The target was the carrier domain of the nonribosomal peptide synthetase agiA from Aspergillus flavus: GPESPTEIMLRQSCAQLFKVNEDIISLDKSFISSGGDSLLALQLNARLREKGLKCTPRDIVEAQSLAELATILNTSY

The starting binder was an antibody Fv: VH: QITLKESGPTLVKPTQTLTLTCTVSGFSLTSYHVHWIRQPPGKALEWLGVIFRGGGTYYNAAFMSRLTITKDNSKNQVVLTMNNMDPVDTATYYCARSSSEQYALDYWGQGTLVTVSS VL: DIQMTQSPSSLSASVGDRVTITCKASQDIEEYLAWYQQKPGKAPKLLIYDASTRFTGVPDRFSGSGYGTDFTFTISSLQPEDIATYFCQQSYMTHGTFGQGTKLEIK

Co-folded model of the target and the binder:
């Protein structure tokens, strides 16, 4: 099915942070396996907070996939 | 009743590989994260790494070249492997759990002292 | 890594005294700070998480406060069984860094 608004935003944000094309960001991969690290998790967390989505860098690192992270973000507000 | 218990050798020689097993009861490894922490005698607690409920791992950068954490959800076991042990690695080793809703380590094992000496 | 600095390193107090321990983080960790009690020869026990929430079964005399970088742990009326070392830990990052501890003794 189609990506949710949160999934679209996560793909875009990760692509911007990793300085890559959106097409190579897979929602089925975790933040870490997509190329993230602790510093990038802090930066993603800051962007999410600006959009009113509450989580921590630890939440971003622990999610099994970006799709799972999107689900967590959708239920946290 | 939630419990965690560390088991494995208490004496290893320098350069050997340490393998410790954390056996858990009262909760599922598919629902909680398990961390390894150590404490050298008389010193502060030092975080080593975590294995998440989903199986991903994250390690303290100081140890990541010689540290592996694995688990078997059906056996309720989390395994720490630490290569190339040195006398400075002598410590009490603990496993402890956390969840994403409670970001703290709410239940700890009793710990096991591992001595590294010739 | 986020460094956690506890003070004091040790202190001595009488039964019934109010005891205060502080923890400073090297960067903003919001409310994501925990306090642990470790009695000699035993594993740590969680007392407080999210800066101010008592864990299940923890007596009311234990409390915590703070947000950002400066955190305080308080025992309102010290009891003999509170002899222990107390540690803070940030839980904002996955690498949950511990403070060096505060050893509490009773006069």

The site was mostly helical and centred on target residues T56 to E62, where nonpolar P57 and V61 lay among charged R58, D59 and E62. Target S38, L42, R49 and E68 extended it. Antibody residues carry H: or L: for the heavy or light chain, and unprefixed residues are the target's. Numbering is sequential along each chain.

All structures were computed, as was every verdict on whether a change strengthened binding, weakened it or left it alone; nothing was measured. Each candidate was compared with its parent sequence, the best design up to that point.

The first candidate, H:Y58→F in CDR-H2, left predicted affinity about the same. The tyrosine had rested against V61 and hydrogen-bonded to S38. Phenylalanine, lacking the hydroxyl, kept only the packing, which suggested that the hydrogen bond added little. The change was not kept.

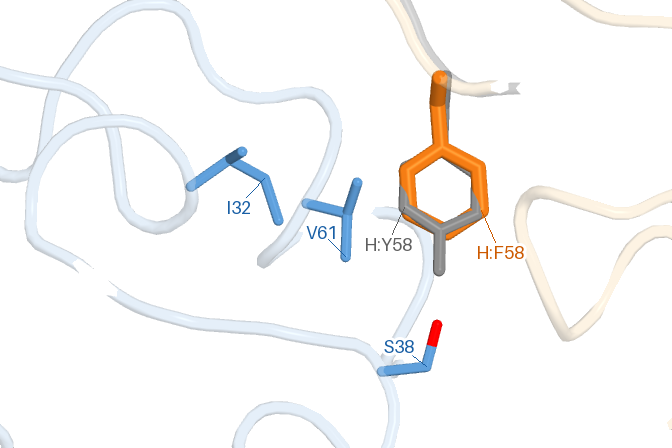
H:Y58→F beside I32, S38 and V61, with the old side chain gray, the new one orange and target residues blue. Throughout, dashed lines are the polar contacts of just the one model drawn; the text counts only contacts that most of the models share.

With L:S91→T in CDR-L3, predicted affinity held steady. Serine had only grazed R58, whereas threonine made a backbone hydrogen bond to it. That bond brought no evident advantage, and the parent sequence stayed as it was.

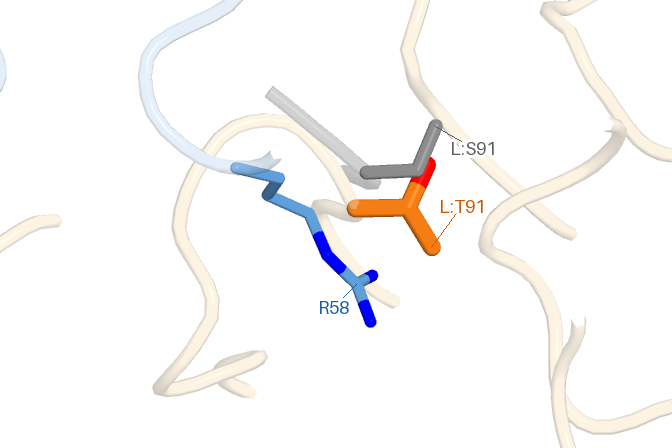
L:S91→T next to target R58.

One position along, L:Y92→T lowered predicted affinity. The tyrosine had lain against T56 and P57, and aromatic rings often pair well with proline. Threonine was probably too small to cover that surface, although the candidate could not be placed reliably enough to check.

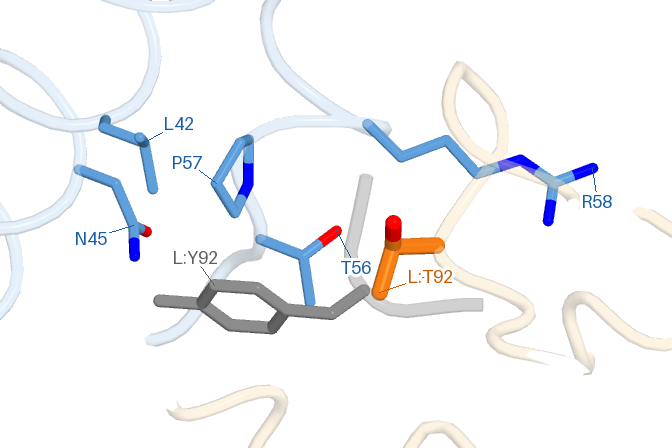
L:Y92→T overlaid on the parent's pose, with target L42, N45, T56, P57 and R58.

Predicted affinity fell sharply with L:E30→Y in CDR-L1. The glutamate had formed a salt bridge with R49, which a neutral tyrosine could not reproduce. No dependable structure emerged, but the lost charge pairing was a likely cause.

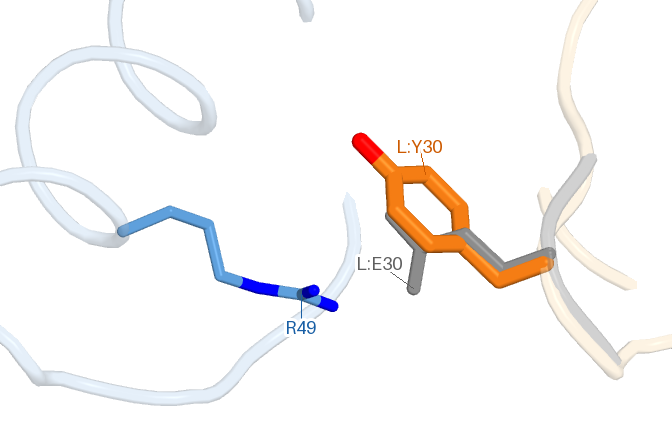
L:E30→Y laid onto the parent's pose near target R49.

H:F52→S in CDR-H2 brought a large fall in predicted affinity. Phenylalanine had packed against V61 and E62. The new binding geometry was uncertain, but a small polar serine would presumably have left much of that surface uncovered.

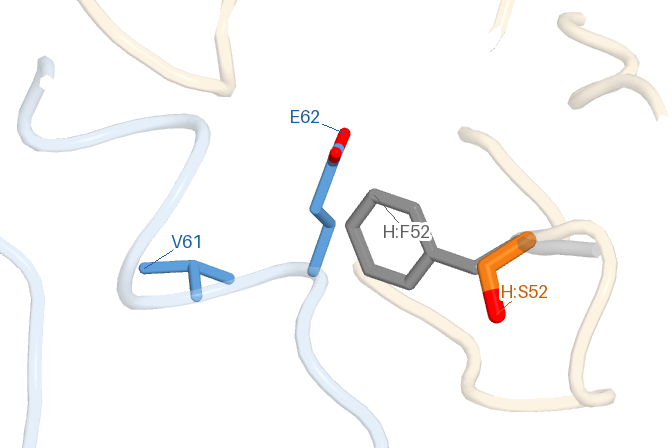
H:F52→S superimposed on the parent's pose, with target V61 and E62.

The next candidate carried H:F52→L, and predicted affinity fell, though less than with serine. Its contacts could not be assigned with confidence. Leucine may have preserved some nonpolar contact with V61 and E62 without matching the flat face of the ring.

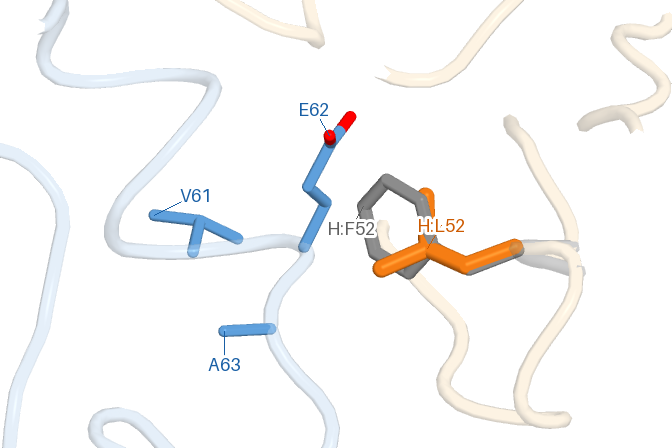
H:F52→L in the parent's pose, beside target V61, E62 and A63.

Back in CDR-L3, L:Y92→D sent predicted affinity down steeply. Like threonine, aspartate removed the ring that had covered T56 and P57, and it gave no trustworthy model. The larger penalty may have reflected the added cost of putting a charge beside a nonpolar proline.

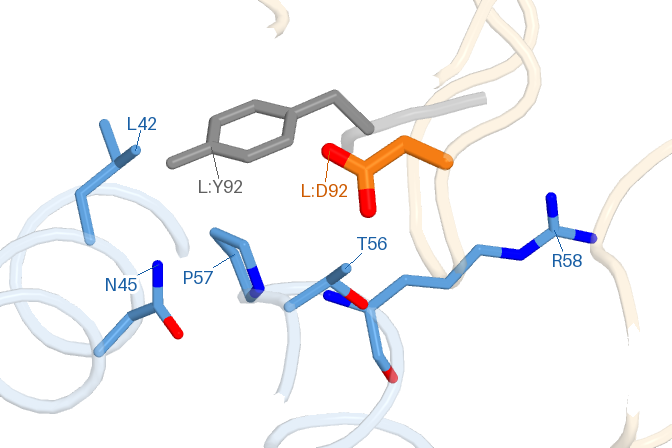
L:Y92→D mapped onto the parent's pose among target L42, N45, T56, P57 and R58.

Under H:F52→W, predicted affinity dropped far below that of the parent sequence. Tryptophan kept an aromatic ring, but the complex had no convincing arrangement. Its larger side chain plausibly did not fit where phenylalanine had met V61 and E62.

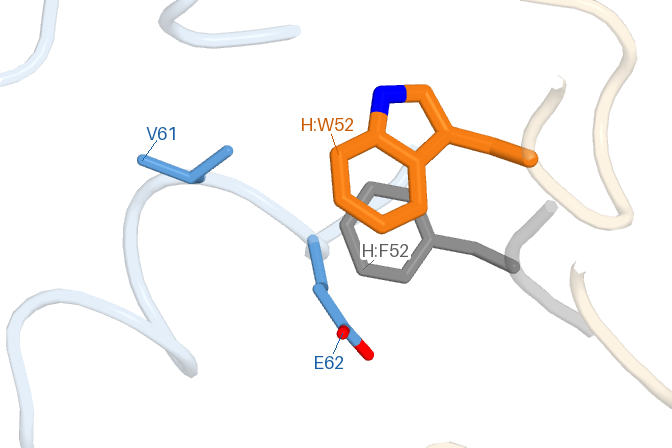
H:F52→W with target V61 and E62.

In CDR-H3, H:S100→H made no real difference to predicted affinity. Serine had brushed D59 and E62. Histidine also reached I72, but all these contacts stayed marginal, so the extra bulk apparently bought little. The starting design remained the parent sequence.

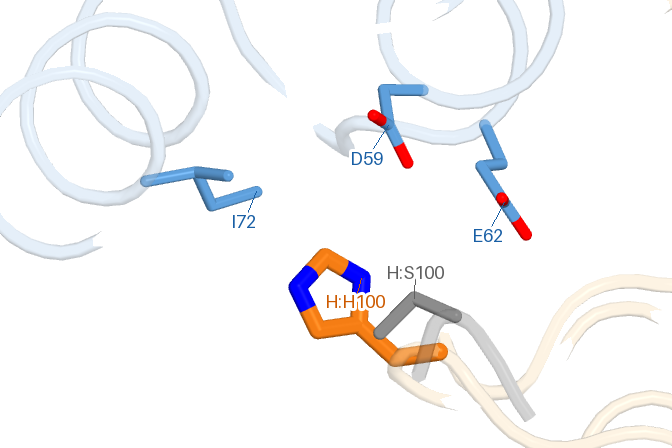
H:S100→H near target D59, E62 and I72.

At the same position, H:S100→M raised predicted affinity. Where serine had hardly reached the target, methionine packed against D59, E62 and A63, and nearby H:Y103 gained a hydrogen bond to T56. Even acidic residues offer carbon atoms to pack against, and a flexible methionine probably settled onto them better than a rigid histidine ring could. This candidate became the parent sequence.

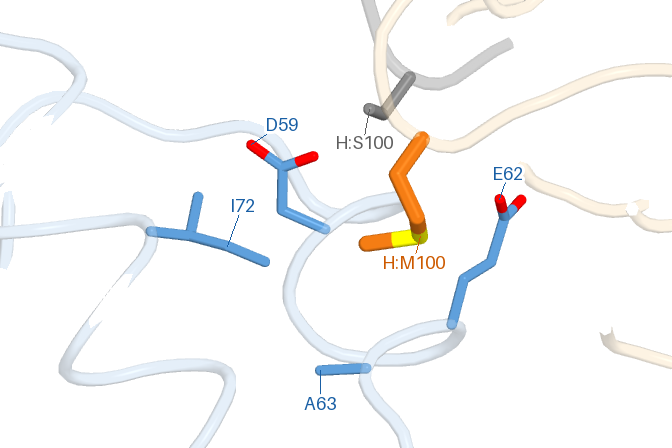
H:S100→M with target D59, E62, A63 and I72.

Predicted affinity rose when H:Y103→K was added in the same loop. The tyrosine had hydrogen-bonded to T56 and D59 and packed against T56 and R58. Lysine gave up the T56 contacts, retained both the packing and a backbone hydrogen bond with R58, and formed a salt bridge with D59. Pairing that acid with a positive charge seemed to outweigh the losses, and the change was carried forward alongside H:M100.

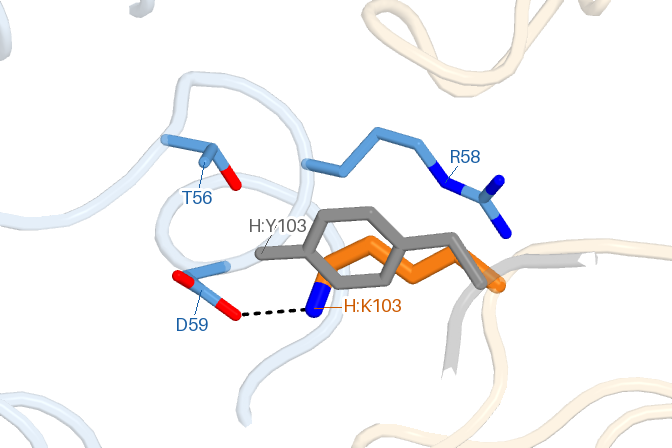
H:Y103→K beside target T56, R58 and D59.

H:Y58→W in CDR-H2 caused predicted affinity to fall. In this parent sequence, the tyrosine leaned on I32 and hydrogen-bonded to S38. Tryptophan lost that bond but spread across I32, D37, S38 and V61, so broader contact did not mean a better fit. Because phenylalanine had earlier shed the same bond without evident cost, bulk was the likelier problem.

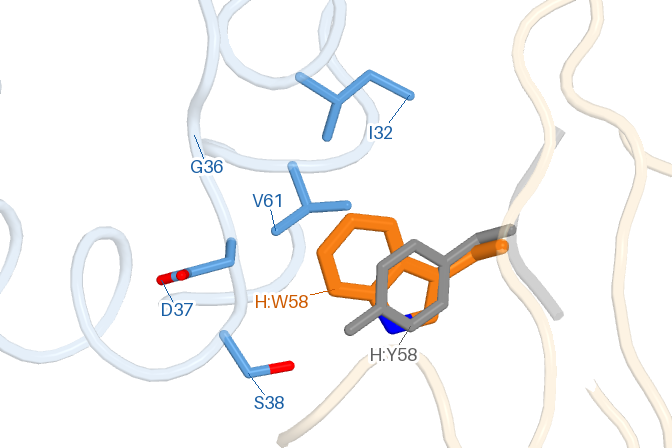
H:Y58→W among target I32, G36, D37, S38 and V61.

With H:F52→H, predicted affinity fell a long way. Histidine stayed against E62 and hydrogen-bonded to its backbone, but lost phenylalanine's contact with V61. Elsewhere, L:M93 came away from S38 and L:T94 lost a hydrogen bond to E62. Other contacts appeared without compensating: a hydrogen bond from H:S98 to R58, a salt bridge from L:E31 to K54, and packing of L:Y92 against T56. A smaller, polar ring was apparently a poor partner for V61.

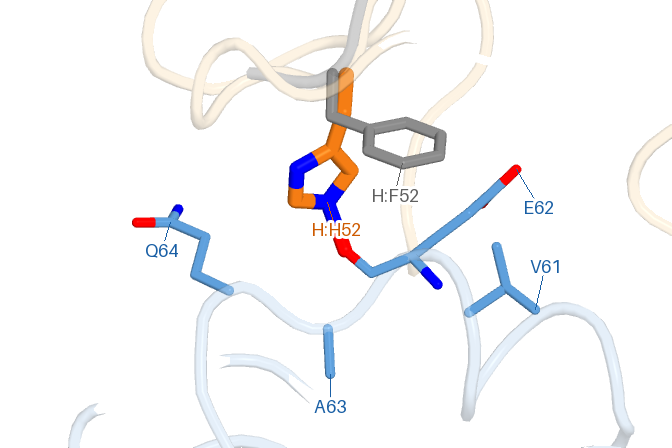
H:F52→H with target V61, E62, A63 and Q64.

H:F52→W was then tried on the updated parent sequence, and predicted affinity again fell heavily. No reliable model showed what replaced the packing on V61 and E62. The CDR-H3 changes had seemingly made the larger ring no easier to accommodate.

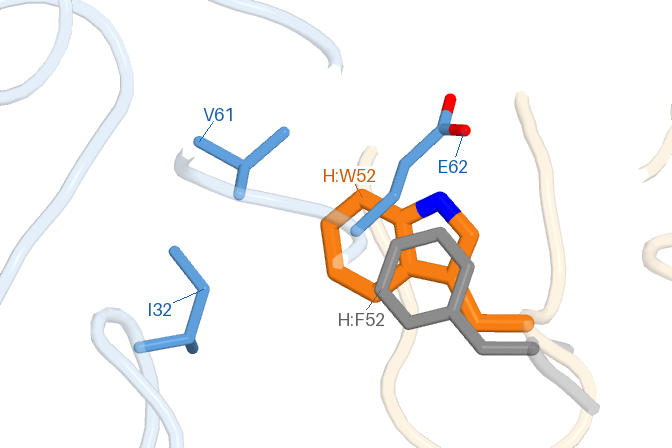
H:F52→W beside target I32, V61 and E62.

L:S91→T also returned, and this time predicted affinity rose. Serine in this parent sequence already made the backbone hydrogen bond to R58, and threonine preserved it, so the contacts did not explain the gain. The earlier neutral result suggested that the effect depended on the surrounding sequence. The change was kept.

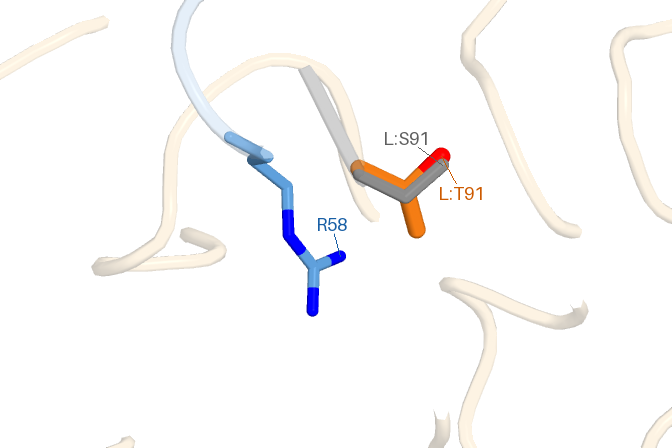
L:S91→T alongside target R58.

The best design overall combined H:S100→M + H:Y103→K + L:S91→T. Its interface was modelled with confidence, and its predicted affinity stood far above that of the start.

Its sequence was: VH: QITLKESGPTLVKPTQTLTLTCTVSGFSLTSYHVHWIRQPPGKALEWLGVIFRGGGTYYNAAFMSRLTITKDNSKNQVVLTMNNMDPVDTATYYCARSSMEQKALDYWGQGTLVTVSS VL: DIQMTQSPSSLSASVGDRVTITCKASQDIEEYLAWYQQKPGKAPKLLIYDASTRFTGVPDRFSGSGYGTDFTFTISSLQPEDIATYFCQQTYMTHGTFGQGTKLEIK

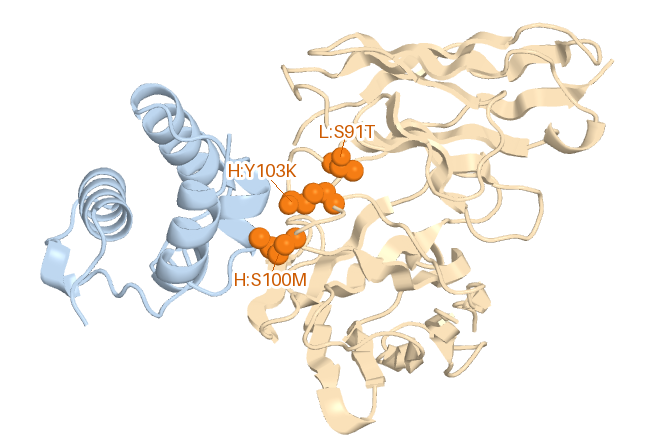
The whole final complex, with the target pale blue, the binder pale orange and the side chains that differ from the start as orange spheres.

For this target, the predictions favored well-fitted rings on the nonpolar patches and opposite charges facing R49 and D59. That meant phenylalanine at H:52 against V61 and E62, tyrosine at L:92 over P57, glutamate at L:30 for R49 and lysine at H:103 for D59. They also favored a flexible, nonpolar methionine at H:100 against E62 and A63 and, with both CDR-H3 changes present, threonine at L:91 beside R58. Tyrosine and phenylalanine served about equally at H:58. The hydrogen bond from H:H33 to E62 and the salt bridge from H:R53 to E68 appeared in both the starting and final models, but neither position was varied.

The changes to avoid, by the same predictions, were swapping the acid at L:30 for tyrosine, replacing the L:92 ring with a short polar or acidic side chain, and putting tryptophan at H:58. Position H:52 looked especially selective, since every replacement tried there, whether smaller, larger or more polar, lowered predicted affinity.